Designing a nanobody against an Aculeata CDK2-interacting protein-like target

The target, cyclin-dependent kinase 2-interacting protein-like isoform X1 from Aculeata: MNKAQFSPVSKISPPAKMAQGRNLTGSARHIRDLTADIHASIQQWNTLHLQGVTLLKNITLAKQDESYSPSLQELCDELEIICNGLDDVVLNLGQITHQMKITTSLDNSTHKLFATWPRTKFGQVAESIYNAYSREVKVKCKILEDAAHYCSESWKMLFLASWVHQPLLSEDLTVLLESMLIETGHR

The starting nanobody: EVQLVESGGGLVQPGGSLRLSCAASGRTDGIVFMGWYRQAPGKGRELVAGINAGIGVTGYADSVKGRFTISRDNAKNTLYLQMNSLRPEDTAVYYCAFGILEGSGGPDTLFDYWGQGTLVTVSS

Structure prediction before any mutation:
């Protein structure tokens, strides 16, 4: 009877000598944890995104003419901090993607780590998410640079709508993330 | 590398109409912002119309709002500017501009690539 084989995917740290072959439980647990890290990073993005919506609305309200006031500068400085935070989320997603690809390739195995996904799909989905957020943050940075320079209502609407709607973050990404959360047992 | 070729400029009388076209070729994946700007002799550049490629929301300078319409053909990566009720002060060289994620314009501008321009002359 081998009690050391109790589900090491749960909360325990198994001994290092668990496997004369590969430790699929260790890799599966790491992929599950990396998936949670992707989800947490996207939740942080959403928080910063919504704070940016408020700041951008206030910038458009403060911009009454072609002039550039100290109070407008303060709002732009705050939006820049938001954009820097979004950049940090993207960097983190890139690091998680790298770790996902390494973890799924550690042992030349083609065995599934979970119920349905091939091992390579985890890195592919993580990379799709990373690439989309990497592209979206560049849009937000372009908006940051130009939004305070225009006072026409149609320009203000263009910038605000572009920030709010996040056109490079498709509904497919939400489906991919939920599928990965389901596959790794978070749902 | 993206190349932009404008066409449709010409001489027109006040009150007339023209339609400008901008054909894009090369690596056009990741286009985010498209726009038209103009430069009259001795003046700086003015952004007259813009569109977010992903959501279709448009913006216009006050001087052309209600007279100019920006549009695009997603399948052909072609940008249009319909100019109605033209006035002599609309005389300028019109440039199309694209902002893409891999462009050389840097992170502080909406647009990374510009075409060679097409001349619009409005004269009675």
């Amino acid at each position: 009877m081998n009690k050391a084989q109790f589900s090491p995917v749960s909360k325990i740290s198994p001994p290092a000598k668990m496997a004369q072959g590969r430790n699929l439980t260790g890799s599966a647990r790491h992929i599950r944890d990396l998936t949670a890290d992707i989800h947490a990073s996207i939740q942080q993005w959403n928080t910063l995104h919504l704070q940016g919506v408020t700041l951008l609305k206030n910038i458009t309200l403060a911009k009454q003419d072609e002039s550039y006031s100290p109070s407008l500068q303060e709002l732009c400085d705050e939006l820049e901090i938001i954009c820097n935070g979004l950049d940090d989320v993207v960097l983190n997603l890139g690091q998680i993607t790298h770790q996902m690809k390494i973890t799924t390739s550690l042992d030349n195995s083609t065995h599934k780590l979970f119920a349905t996904w091939p091992r390579t799909k985890f890195g592919q989905v993580a990379e799709s998410i990373y690439n989309a957020y990497s592209r979206e943050v560049k849009v937000k940075c372009k908006i940051l640079e130009d939004a305070a320079h225009y006072c026409s209502e149609s320009w203000k609407m263009l910038f605000l709508a572009s920030w709010v709607h996040q056109p490079l973050l498709s509904e497919d990404l939400t489906v991919l993330l939920e599928s990965m959360l389901i596959e790794t047992g978070h749902r | 590398e993206v190349q932009l070729v404008e066409s449709g400029g010409g001489l027109v009388q006040p009150g007339g109409s023209l339609r400008l076209s901008c054909a894009a070729s090369g690596r056009t994946d990741g286009i985010v912002f498209m726009g038209w700007y103009r430069q009259a002799p001795g003046k700086g550049r003015e952004l007259v119309a813009g569109i977010n490629a992903g959501i279709g929301v448009t913006g216009y300078a006050d001087s052309v709002k209600g007279r100019f319409t920006i549009s695009r053909d997603n399948a052909k990566n072609t940008l249009y500017l319909q100019m109605n009720s033209l006035r002599p002060e609309d005389t300028a060289v019109y440039y199309c501009a694209f902002g893409i994620l891999e462009g050389s314009g840097g992170p502080d501008t909406l647009f990374d690539y510009w075409g060679q321009g097409t001349l619009v002359t409005v004269s009675s």

The site is mostly helical. On the target, a charged stretch including R135, K138, K142 and D146 adjoins hydrophobic residues such as V139, W155 and L158. Every structure and binding outcome here comes from computation, and nothing is measured. Numbering is sequential along each chain. Each step mutates the baseline, meaning the best nanobody so far.

Step 1. Problem: G59 in CDR2 lightly brushes target S154, W155 and L158. What does G59S do? Solution: It is predicted to weaken binding, and the baseline stays. No reliable binding pose emerges, perhaps because even a small side chain lacks room here.

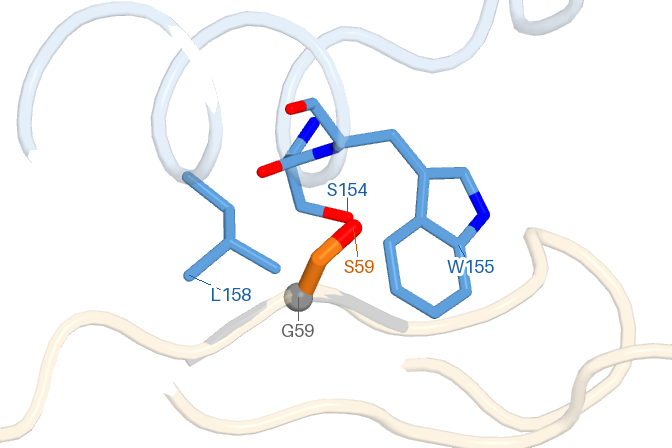
G59S laid onto the earlier pose near target S154, W155 and L158, with the old residue gray, the new orange and the target's blue. In every panel, a dashed line is a polar contact in that particular model; only those that persist from model to model count as bonds in the text.

Step 2. Problem: V57 in CDR2 rests on target L158 and A161. In CDR3, G103 has no lasting contact, and P107 grazes target C141, K142 and E145. How do V57L, G103L and P107I fare together? Solution: They come out far behind in the prediction and are dropped. The variant cannot be placed with confidence, so contacts offer no explanation.

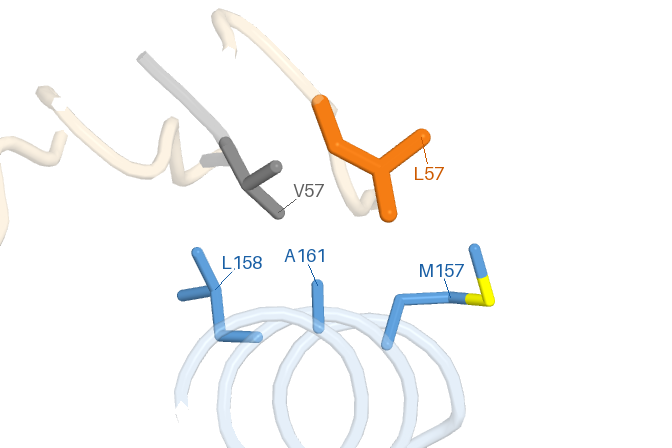
V57L beside target M157, L158 and A161.

Step 3. Problem: I51 in CDR2 only just reaches target L158. What happens with I51Q? Solution: It is expected to reduce affinity and is set aside. The pose is uncertain. This position usually faces a nanobody's core, where polar glutamine may unsettle the loop's support.

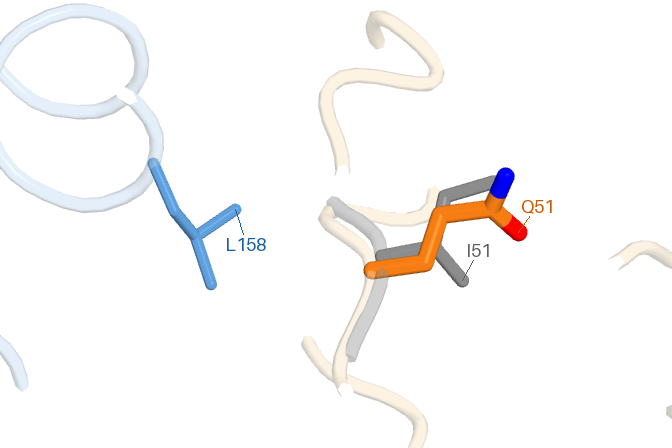
I51Q beside target L158.

Step 4. Problem: P107 in CDR3 skims target C141, K142 and E145. What does P107R do? Solution: It is predicted to strengthen binding and joins the baseline. Arginine lies against target C141 and forms a salt bridge with D87. Reaching that negative charge probably outweighs the loss of a backbone hydrogen bond between binder Y60 and target S152.

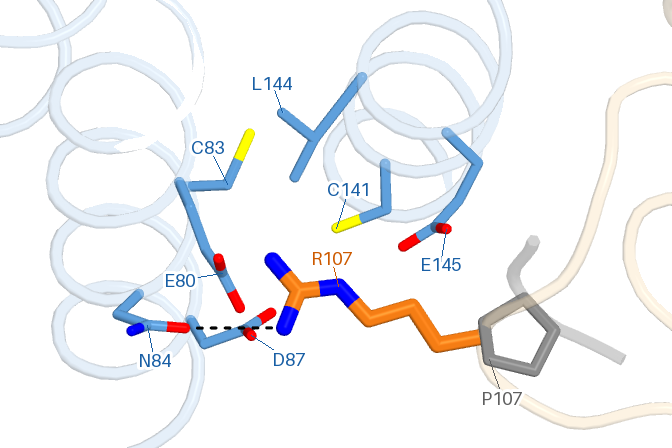
P107R with target residues including D87, C141 and E145.

Step 5. Problem: G59 borders target S154, W155 and L158. In CDR3, L101 leans on target R135, K138 and L168, while D108 grazes C141, K142 and E145. What comes of G59I, L101Y and D108W? Solution: The trio is far inferior by the score and is discarded. No dependable pose results. All three residues grow, so crowding is plausible, though none can be singled out.

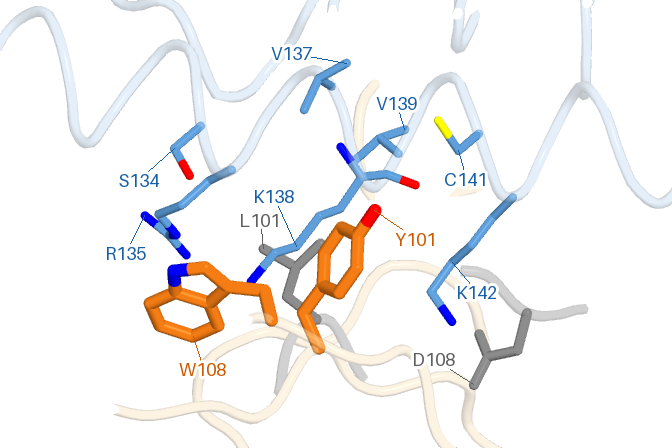
L101Y and D108W laid onto the earlier pose near target R135, K138 and K142.

Step 6. Problem: I55 in CDR2 contacts target A161, H165 and P167, and binder D108 skims target C141, K142 and E145. L110 in CDR3 meets target F159 and D146, with a backbone hydrogen bond to the latter. How do I55W, D108Y and L110W fare? Solution: They are predicted to impair binding, so the baseline holds. In a shifted pose, W55 touches target H165 and P167, Y108 meets N131, S134 and R135, and W110 covers V139 and K142. In CDR1, V32 and F33 lose their contacts with that last patch, suggesting that the added bulk displaces useful packing.

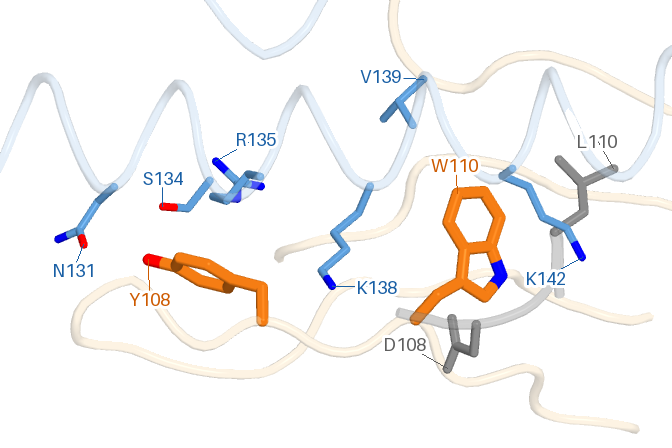
L110W and D108Y near target R135, V139 and K142, with the old binder laid onto the new pose.

Step 7. Problem: In CDR3, G99 and S104 lack steady partners, while T109 makes a backbone hydrogen bond to target K142. What follows from G99P, S104G and T109E? Solution: The set comes out ahead in the prediction and becomes the baseline. P99 presses against target K142, E109 forms a salt bridge with K138, and G104 stays free. Binder G106 gains backbone hydrogen bonds to target Y130 and N131, and D108 meets target R135, though binder L101 and L110 lose some packing. Charge pairing and a stiffer loop base may both contribute.

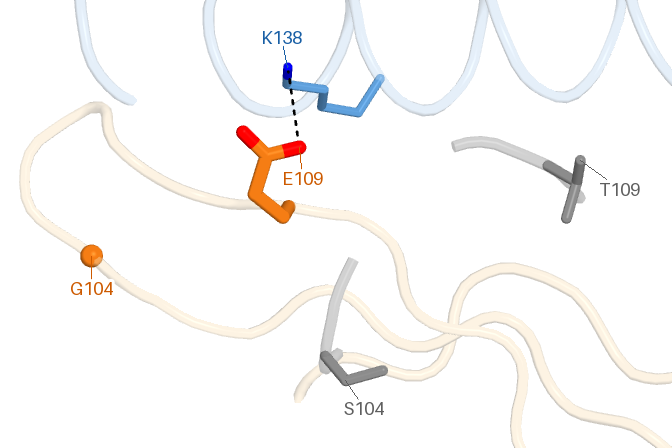
T109E and S104G with target K138, the old binder laid onto the new pose.

Step 8. Problem: V32 in CDR1 sits against target V139, while nearby G30 and CDR3's I100 have no regular contact. What do G30N, V32D and I100T do? Solution: They are expected to reduce affinity greatly and are not kept. The pose moves, D32 has no steady partner, and G106 loses its hydrogen bonds. N30 and T100 merely brush target R135 and K138, respectively. Placing a charge against hydrophobic V139 is one likely cost.

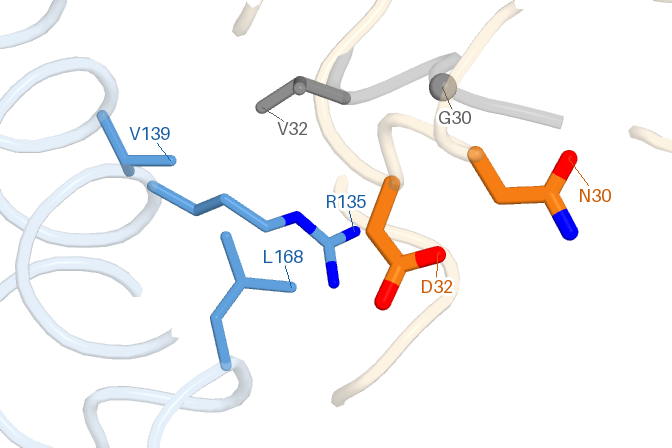
V32D and G30N with target R135, V139 and L168.

Step 9. Problem: F33 in CDR1 nestles among target V139, K142, I143 and S162. How does F33L compare? Solution: It falls far behind in the prediction, leaving the baseline unchanged. Leucine only grazes target I143, L158 and S162, and binder E109 loses its salt bridge. The smaller side chain apparently cannot fill the ring's space.

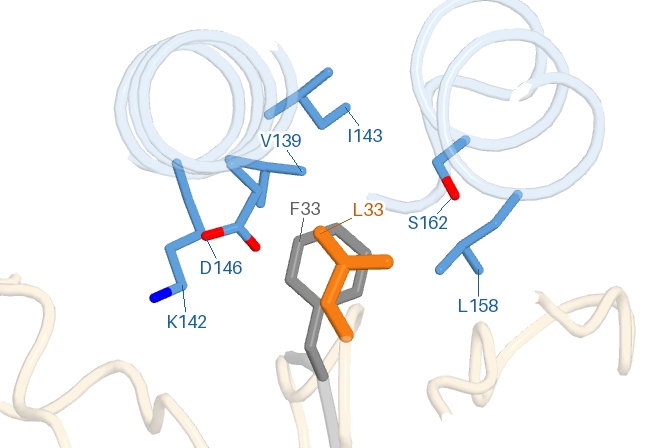
F33L among target V139, K142, I143 and S162.

Step 10. Problem: D112 in CDR3 forms a salt bridge with target K142. What is the effect of D112Y? Solution: Binding is predicted to weaken sharply, so aspartate stays. There is no trustworthy pose, but tyrosine cannot supply the negative charge, which suggests that the bridge is an anchor.

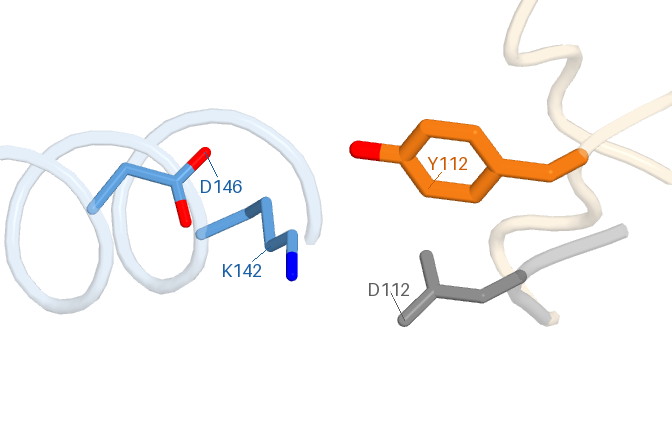
D112Y near target K142 and D146.

Step 11. Problem: Binder G59 brushes target S154, W155 and L158. In CDR3, G106 has backbone hydrogen bonds to target Y130 and N131, and D108 forms a salt bridge with R135. What about G59S, G106S and D108H? Solution: This variant is far inferior by the score and is dropped. Its placement is unresolved. G59S is already unfavorable alone, and losing a charge pair and a flexible glycine may add to the cost.

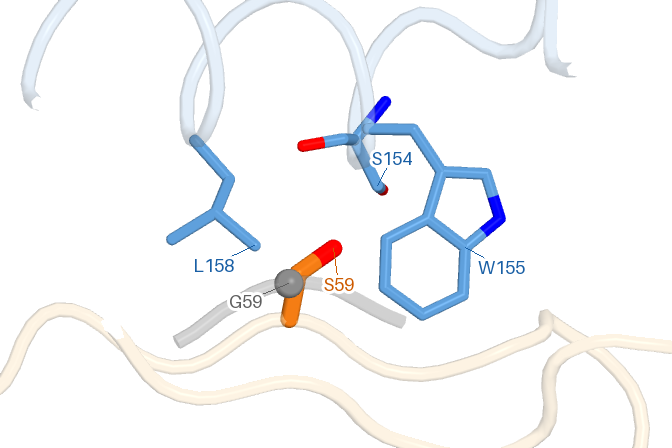
G59S near target S154, W155 and L158.

Step 12. Problem: Binder G30 has no stable partner, V32 touches target V139, and P99 touches target K142. How do G30S, V32Y and P99K fare? Solution: They are predicted to impair binding severely, and the baseline stands. No convincing pose appears. Tyrosine might crowd V139, or the new lysine might repel K142.

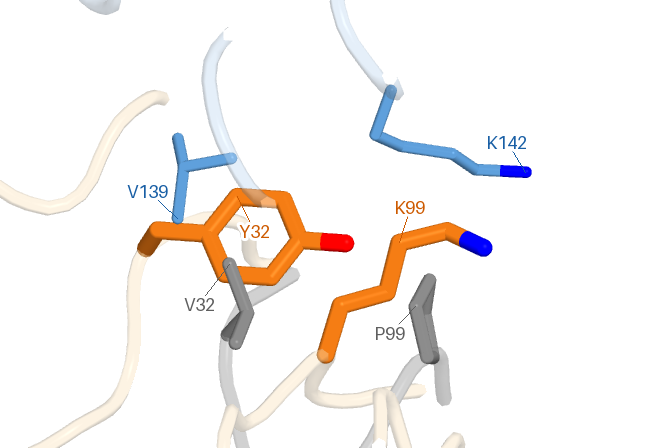
V32Y and P99K with target V139 and K142.

Step 13. Problem: Binder G30 remains free, F33 contacts target V139, K142, I143 and S162, and V57 now rests on target M157 and A161. What do G30N, F33Y and V57A bring? Solution: Together they are expected to enhance affinity, and all enter the baseline. Y33 fits against target I143, D146, L158, F159 and S162 and hydrogen bonds to D146. A57 meets target L158, binder I31 picks up target L168, and N30 stays free. Keeping the ring while adding a hydroxyl is an appealing explanation, but no variant isolates that change.

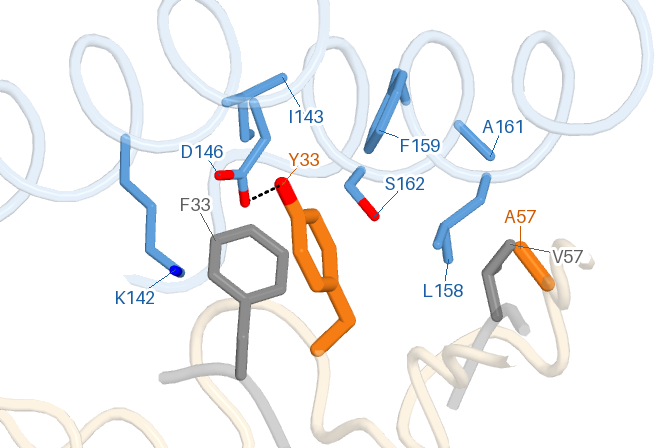
F33Y and V57A with target I143, D146, L158 and A161.

Step 14. Problem: Binder Y33 lies among target I143, L158, F159 and S162, hydrogen bonded to D146. What does Y33L do? Solution: It comes out behind in the prediction, so tyrosine remains. Leucine makes only glancing contacts and loses the hydrogen bond. As in step 9, the position seems to need an aromatic ring.

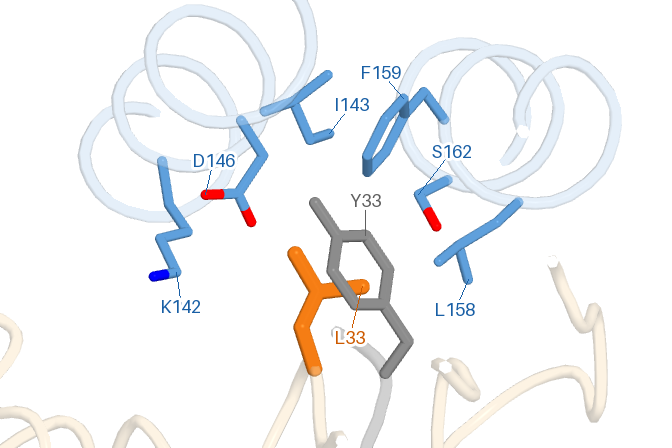
Y33L among target I143, D146, L158 and F159.

Step 15. Problem: In CDR2, G50 skims target W155 and L158, and T58 skims L158. Binder L101 leans on target R135 and K138. How do G50S, T58R and L101I compare? Solution: They are inferior by the score and are left out. S50 and R58 touch the target only lightly, and I101 keeps the same partners. Binder D108 gains contacts, but Y33 loses target I143 and L158, and I31 loses L168. Loosened CDR1 packing may explain the result.

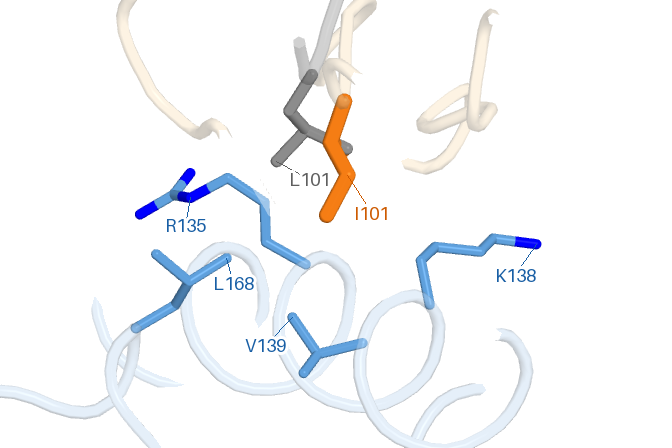
L101I near target R135, K138, V139 and L168.

The best design comes from step 13 and carries G30N, F33Y, V57A, G99P, S104G, P107R and T109E. It comes out far ahead of the start in the prediction, with a confidently modelled interface.

Its sequence: EVQLVESGGGLVQPGGSLRLSCAASGRTDNIVYMGWYRQAPGKGRELVAGINAGIGATGYADSVKGRFTISRDNAKNTLYLQMNSLRPEDTAVYYCAFPILEGGGGRDELFDYWGQGTLVTVSS

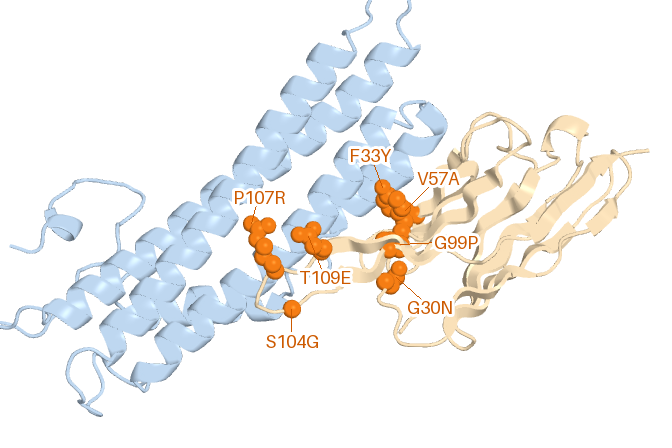
The final complex, with the target pale blue, the binder pale orange and the mutated side chains as orange spheres.

The predictions favor an aromatic residue at binder position 33, with tyrosine able to reach target D146, and a compact hydrophobic residue at 32 against target V139. They also favor acidic residues at 108, 109 and 112, facing target R135, K138 and K142, with the clearest evidence for D112. Binder P99, L101 and L110 pack along that same basic stretch, while L47, N52, I55 and Y60 hold the rest of the site. Arginine is preferred to proline at 107, although its bridge to target D87 is not among the final contacts. The changes to avoid are leucine at 33, glutamine at 51, tyrosine at 112 and anything larger than glycine at 59. Adding several bulky side chains at once is also consistently predicted to weaken binding.